Substitutions in a minibinder against a cyanobacterial disulfide bond isomerase domain

The starting design was a mostly helical, 91-residue minibinder that laid a short strand alongside a strand of its target, the N-terminal portion of a disulfide bond isomerase protein from Cyanophyceae. Every structure and binding effect described here was computed, and none was measured.

Target sequence: MNTKVLSIELTEVTGLFKVMVSIGENCHEFTMTAETDKMGDRQVHLINGDEKFWELFKFNQHLAQGLYNLTAKAYNGEAIEVPQDIGQFYADLPRNLVS

Starting design: QLLKEYFIAYLGLNFEDKGPPNEEEELIYRIGEELIELFLEKPKTKEEYKEIAREVAKKQSKFLSSPKIKKRLIKAAVRMGENFAELVARQ

This is the structural model for those sequences.
Amino acid sequence: MNTKVLSIELTEVTGLFKVMVSIGENCHEFTMTAETDKMGDRQVHLINGDEKFWELFKFNQHLAQGLYNLTAKAYNGEAIEVPQDIGQFYADLPRNLVS
Amino acid sequence: QLLKEYFIAYLGLNFEDKGPPNEEEELIYRIGEELIELFLEKPKTKEEYKEIAREVAKKQSKFLSSPKIKKRLIKAAVRMGENFAELVARQ
């Protein structure tokens, strides 16, 4: 099933975003957060999502990574083109999860 | 291989530059590998997967410099354990 980001909207809380996606024909809304930190000598964005985000993408982490990238862009004030395809959603459990 | 990628994704770290991994990043990769090895040794209960993940993450996180990343690592490890238990249960 195709997954598209439909919107990433700023909220009144800095670093808190309302995110809407479509997975196939179904729409889902959840929140994501972004903040900055350091890990050793590197600057890093710490990106998270609410419990709905984690339940939706717990076995589709390649899509979670796409959402992290877009949320970081939004946090930096970069324009994001929507709707945007971020990849394929697999409803079946990954067969190669264990190598 | 895929399980290692899932651990990194659970952390939600997005680096602004593309530099090589530093010592703390390499520690995080090693923690992920240790968790995978422990999960694969034998079937466990959901609570056992979670407890093992928590203990490993707490022990190893002492070597990380950021309090926020330490806390995130522990939560990510526990979540990985919960999700692994679900995969086993569906077999």

The binder's strand and neighbouring backbone hydrogen-bonded to the target's His45 and Ile47. Binder helix 1 lay by the target's Gln61, Gln65 and Tyr68, helix 2 covered the target's Met39, and helix 4 ran from the target's Glu35 and Leu46 past Trp54 to Phe59 and Leu97. Each step below modified the template, meaning the best design up to that point.

Step 1. Glu25Arg left predicted binding about the same. The glutamate in helix 2 had formed a salt bridge with the target's Arg42. Arginine put a like charge there instead but still rested against the target's Met39, suggesting that the bridge was dispensable.

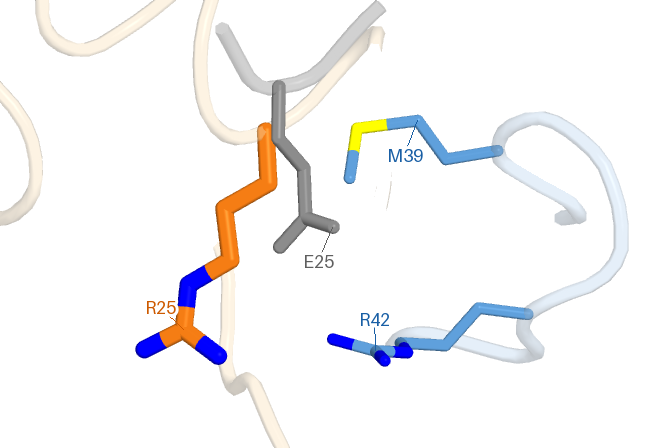
Glu25Arg near the target's Met39 and Arg42, with the old side chain gray, the new one orange and target residues blue. In every panel, a dashed line is a polar contact in that particular model; the text goes by what most predictions agree on, which may be fewer bonds.

Step 2. Phe84Tyr was predicted to make little difference. This helix 4 phenylalanine had no consistent target contact, and tyrosine only grazed the target's Leu97, so the added hydroxyl found no evident partner.

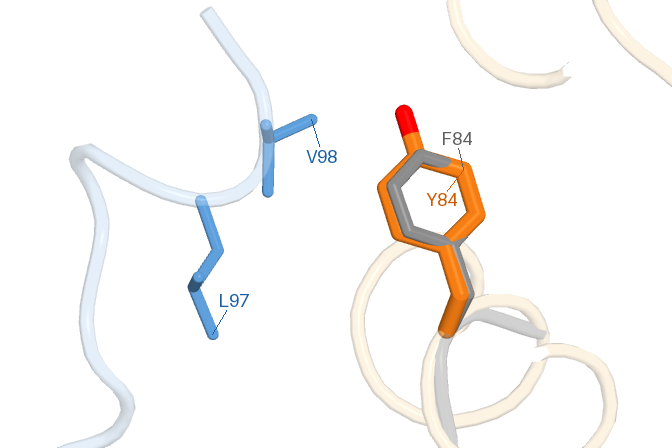
Phe84Tyr with the target's Leu97 and Val98.

Step 3. With Arg72Lys, the design was expected to bind about as well as the template. Like arginine, lysine reached from helix 4 across the target's Leu46 and hydrogen-bonded to the backbone of its Ile47. Both offer a long aliphatic stem tipped with a donor.

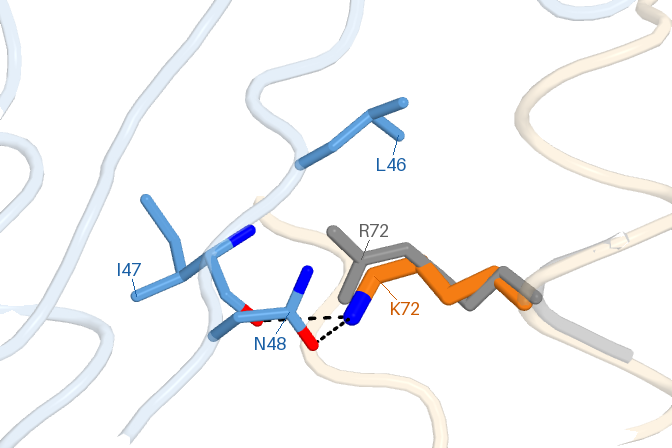
Arg72Lys beside the target's Leu46, Ile47 and Asn48.

Step 4. Ala9Ser/Glu16Ala/Glu25Asp/Ile69Met had no clear net effect on predicted binding. Ser9 added a hydrogen bond to the target's Gln61, and Asp25 kept the salt bridge to its Arg42. Ala16 traded contact with the target's His45 for a backbone bond to Gln43, while Met69 lost the target's Leu46. Gains and losses may have cancelled.

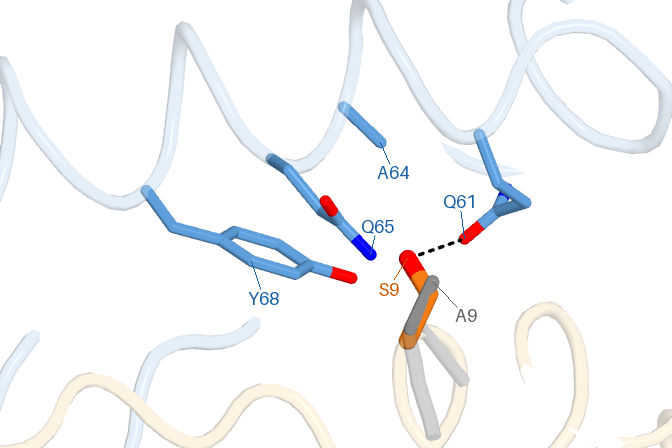
Ala9Ser among the target's Gln61, Ala64, Gln65 and Tyr68.

Step 5. Lys68Leu neither boosted nor diminished predicted binding appreciably. Leucine gave up the salt bridge from helix 4 to the target's Glu35 but stayed against its Leu46. That charge pair apparently contributed little.

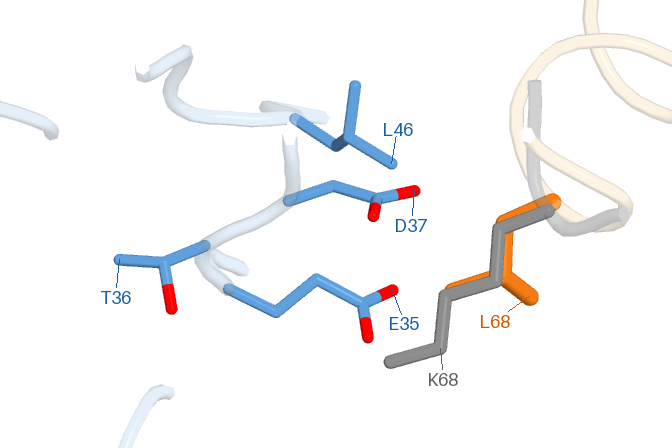
Lys68Leu near the target's Glu35, Asp37 and Leu46.

Step 6. Leu2Phe gave a design expected to match the template. Near the binder's N-terminus, leucine had touched the target's Pro94 and Leu97, whereas the larger ring retained only Leu97.

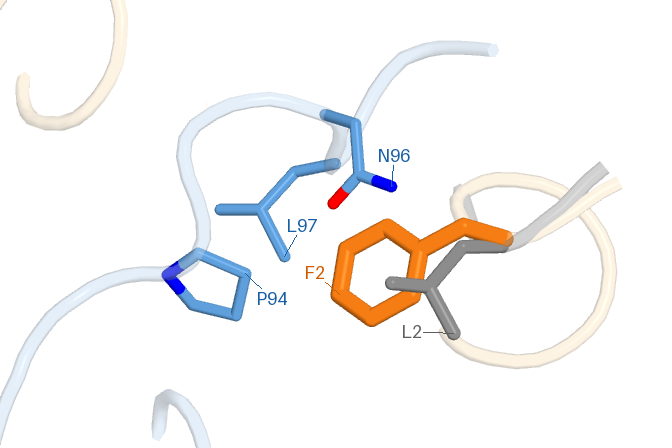
Leu2Phe with the target's Pro94 and Leu97.

Step 7. For Leu2Met, predicted binding was essentially unchanged. The flexible methionine lost the target's Pro94 and merely brushed its Leu97, so this hydrophobic contact seemed peripheral.

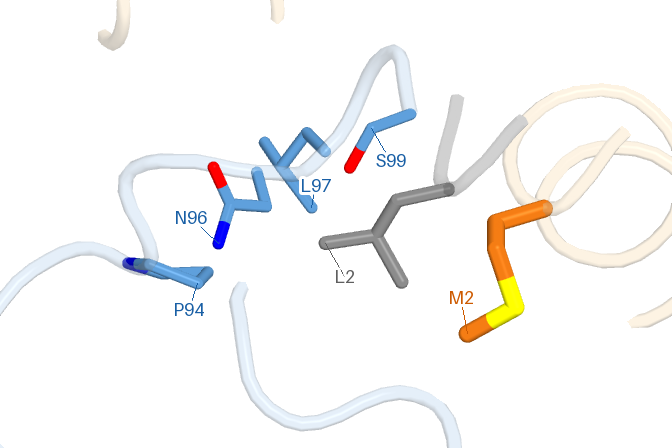
Leu2Met with the target's Pro94, Leu97 and Ser99.

Step 8. Ile28Val came out level with the template in predicted binding. The shorter helix 2 side chain scarcely reached the target's Met39, which other binder residues still covered. The binder's Glu24 also gained a hydrogen bond to the backbone of the target's Gly40.

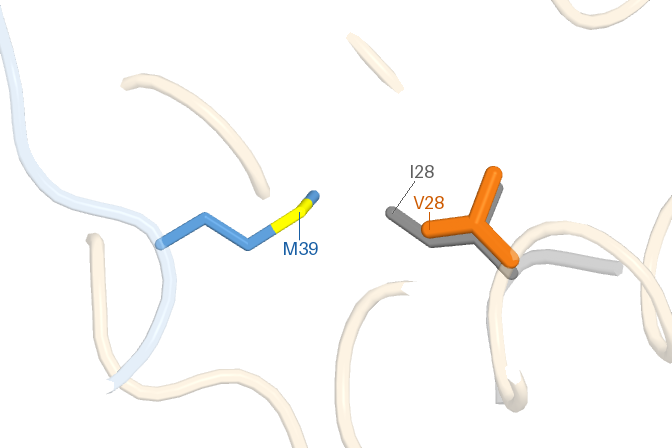
Ile28Val next to the target's Met39.

Step 9. Ile36Leu was predicted to boost binding and became the template. The contacts did not explain this: neither side chain consistently touched the target, and the binder's Leu2 and Leu40 lost contact with the target's Leu97 and Val98, respectively. Leucine generally suits helices better than isoleucine, so an effect within helix 2 was possible.

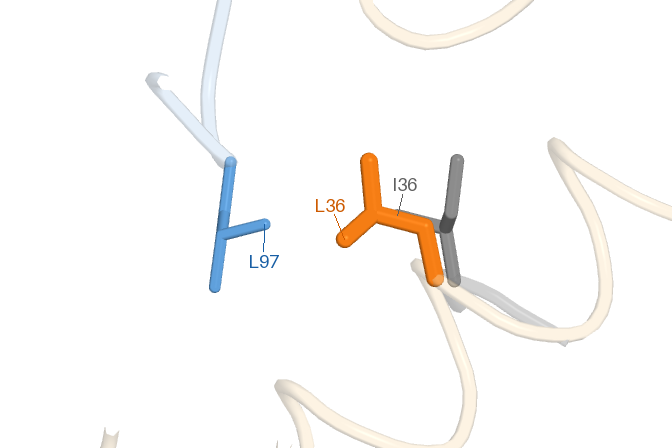
Ile36Leu with the target's Leu97.

Step 10. Phe84Tyr, now on the Leu36 template, was expected to make a weaker binder. Here phenylalanine sat against the target's Leu97, while tyrosine only skimmed Leu97 and Val98. Unlike in step 2, there was a hydrophobic contact to lose, which may explain the difference.

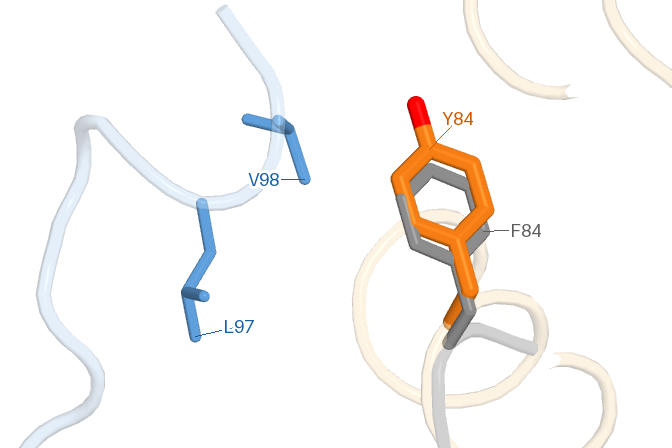
Phe84Tyr beside the target's Leu97 and Val98.

Step 11. Arg72Phe was predicted to diminish binding. The ring spread over the target's Leu46, Ile47 and Asn48 but could not donate arginine's hydrogen bond to the Ile47 backbone. Broader contact apparently did not compensate.

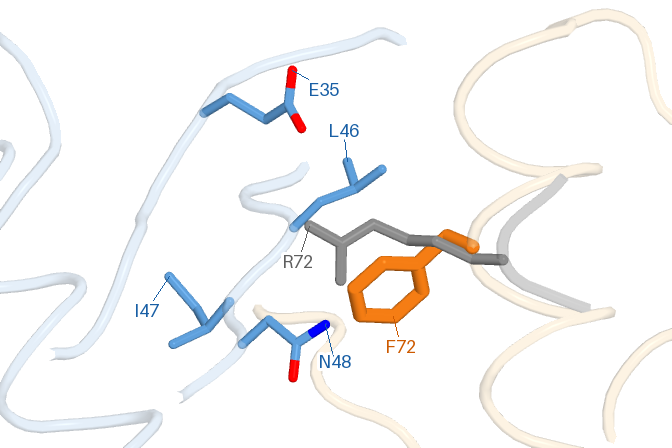
Arg72Phe over the target's Leu46, Ile47 and Asn48.

Step 12. Leu13Met/Gly19Glu/Asn22Tyr/Arg79Asp was expected to be a far weaker binder, and it could not be placed reliably on the target. In the template, Leu13 touched the target's Val44, Gly19 grazed its Arg42, and Asn22 hydrogen-bonded to its Asp41 and Met39 backbone. Arg79 lay against the target's Trp54 and paired with Glu51, which aspartate could repel. No single substitution could be blamed.

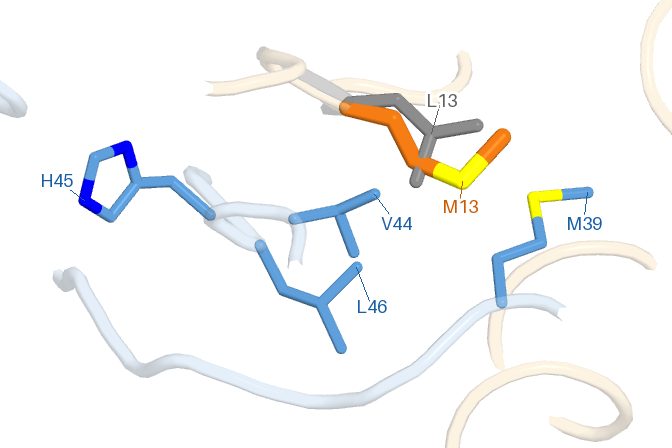
Leu13Met with the target's Met39, Val44, His45 and Leu46.

Step 13. Tyr6Phe/Ala9Ser/Ile69Leu/Arg72Lys left predicted binding roughly where it was. Phe6 loosened contact with the target's Gln61, while Ser9 hydrogen-bonded to that glutamine but lost Gln65. Leu69 kept the target's Met39 without Leu46, and Lys72 again preserved the bond to its Ile47 backbone.

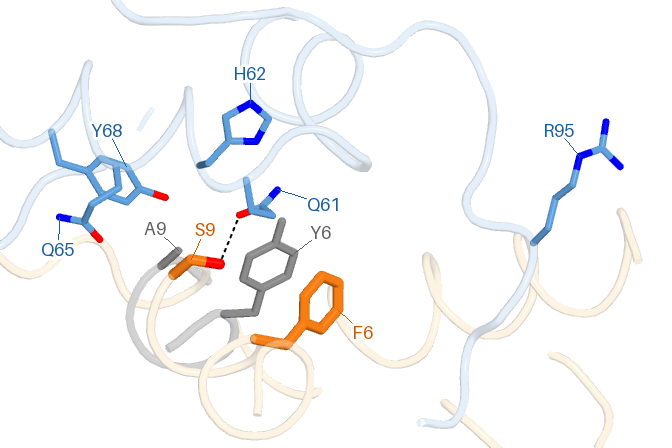
Ala9Ser and Tyr6Phe near the target's Gln61, Gln65 and Tyr68.

Step 14. Ala9Val produced what was expected to be a stronger binder, and it was carried forward. Valine kept alanine's contacts from helix 1 to the target's Gln61 and Gln65, along with the backbone hydrogen bond to its Tyr68. It also pressed against that tyrosine, so the extra methyl groups probably filled space that alanine and serine had left open.

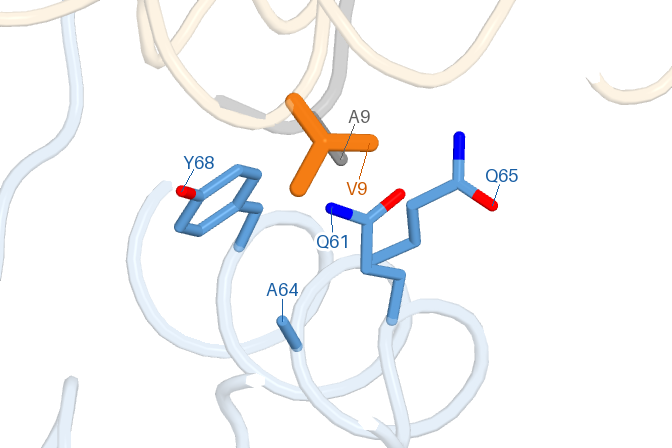
Ala9Val among the target's Gln61, Ala64, Gln65 and Tyr68.

Step 15. Gln1Met/Lys4Arg/Glu25Gln/Ile28Leu was predicted to boost binding, and all four substitutions entered the template. Gln1 had just brushed the target's Ser99, whereas Met1 settled against its Gln61 and His62. Position 4 stayed clear of the target. Gln25 replaced the salt bridge to the target's Arg42 with a hydrogen bond, and Leu28 met its Met39 more firmly. Better nonpolar contact was a plausible cause, though no substitution was tested alone.

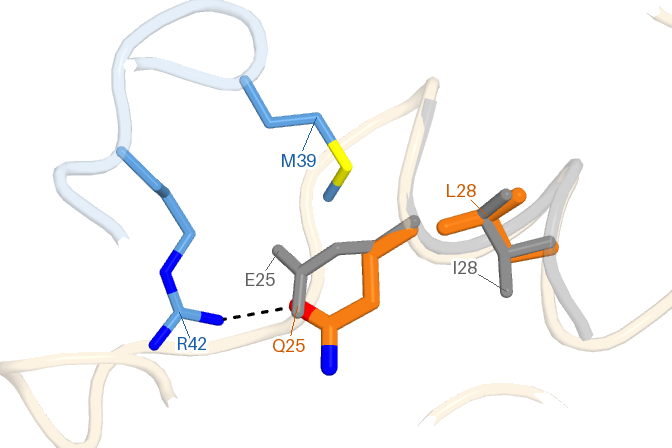
Glu25Gln and Ile28Leu beside the target's Met39 and Arg42.

Step 16. Glu5Ala/Leu13Arg/Pro20Gln/Arg79Thr was predicted to diminish binding sharply, leaving no dependable bound arrangement. Glu5 and Pro20 had only grazed the target's Gln65 and Arg42, respectively. Arg13 would bring charge to the target's hydrophobic Val44, and Thr79 could not form a salt bridge to its Glu51. Positions 13 and 79 had also changed in step 12, making them suspects without isolating either.

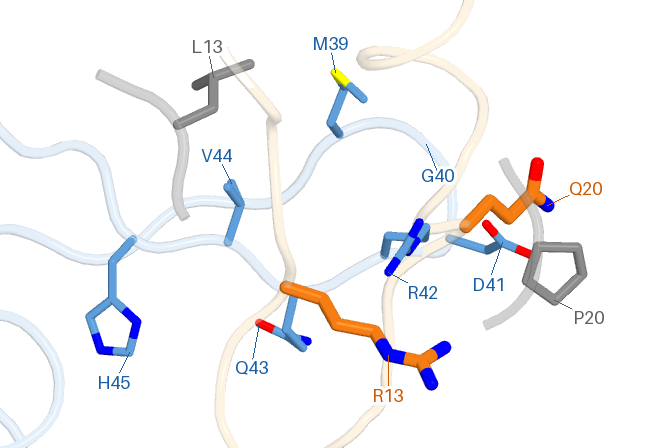
Leu13Arg and Pro20Gln, laid onto the template's pose, with the target's Met39, Arg42 and Val44.

Step 17. With Glu16Pro, the design was expected to be a much weaker binder. Just past the binder's strand, proline still touched the target's Gln43 and His45, but the backbone hydrogen bond to Gln43 vanished. Proline lacks an amide hydrogen and restricts the backbone, so it probably disrupted the strand pairing. Alanine had made that bond in step 4.

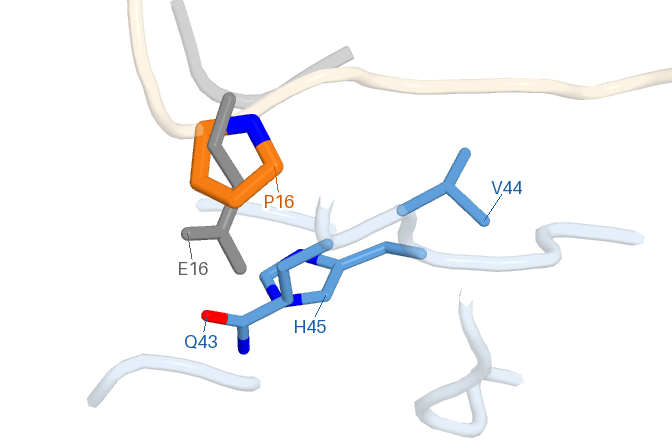
Glu16Pro alongside the target's Gln43, Val44 and His45.

Step 18. Phe15Ile barely moved predicted binding. The ring on the binder's strand had covered the target's Met39, Arg42 and Val44, while isoleucine reached only Arg42. The contacts did not show why this loss was tolerated.

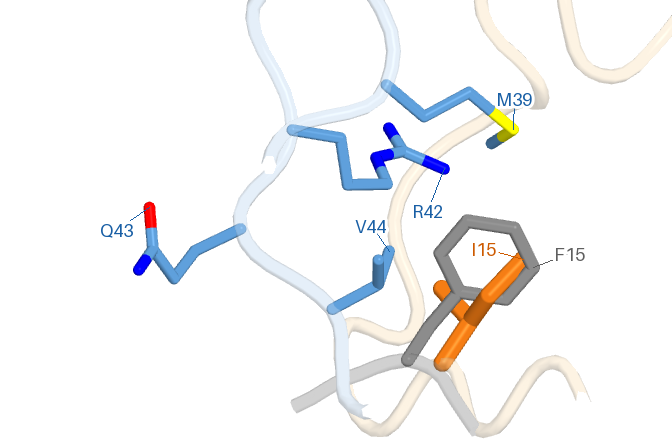
Phe15Ile with the target's Met39, Arg42 and Val44.

Step 19. Arg72Leu diminished predicted binding. Leucine stayed against the target's Leu46 but lost the hydrogen bond to its Ile47 backbone. With lysine tolerated and both nonpolar replacements disfavored, the donor, perhaps with its positive charge, seemed to be what mattered.

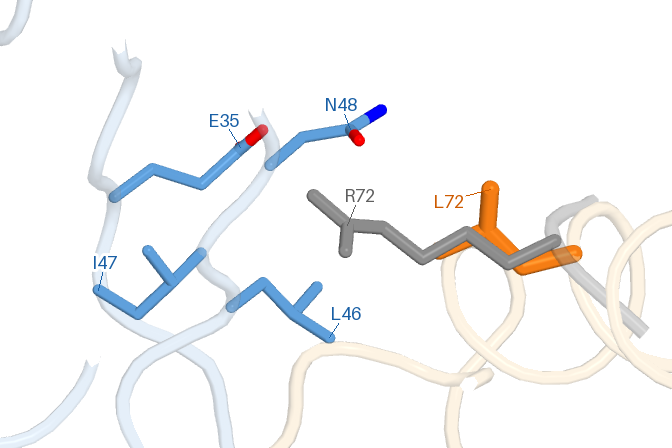
Arg72Leu beside the target's Leu46, Ile47 and Asn48.

The best design overall came from step 15 and carried Gln1Met/Lys4Arg/Ala9Val/Glu25Gln/Ile28Leu/Ile36Leu. It was expected to be a far stronger binder than the starting design, and its interface was modelled with confidence.

Final design: MLLREYFIVYLGLNFEDKGPPNEEQELLYRIGEELLELFLEKPKTKEEYKEIAREVAKKQSKFLSSPKIKKRLIKAAVRMGENFAELVARQ

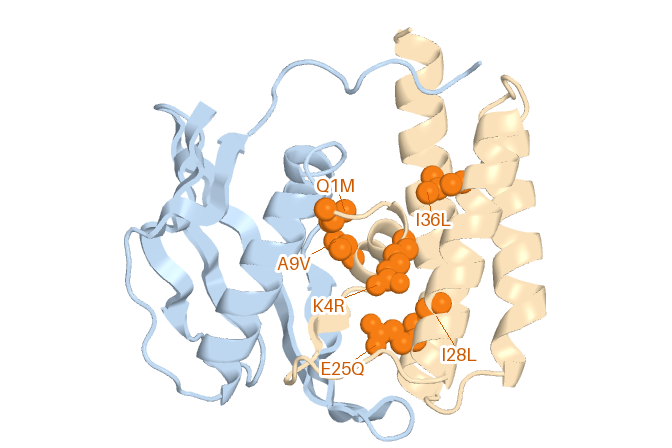
The whole final complex, with the target pale blue, the binder pale orange and side chains that differ from the start as orange spheres.

For this target, the predictions favored a binder whose backbone paired with the target's Gln43, His45 and Ile47, with no proline at binder position 16. Binder position 72 needed a long, positively charged donor, arginine or lysine, to cross the target's Leu46 and reach the Ile47 backbone. Nonpolar replacements there were best avoided.

A compact hydrophobic side chain, valine, suited binder position 9 against the target's Tyr68. Leucine was preferred at binder position 36, as was phenylalanine over tyrosine at 84 once Leu36 was present. The binder's Met1 by the target's Gln61 and His62, and its Gln25 and Leu28 around the target's Met39, were supported only as a group with Arg4.

The predictions also favored leaving the binder's Leu13 on the target's Val44 and its Arg79 by the target's Glu51 and Trp54, although that evidence came only from combined substitutions. Binder positions 2 and 15 accepted other hydrophobic side chains, and the salt bridges from positions 25 and 68 appeared optional.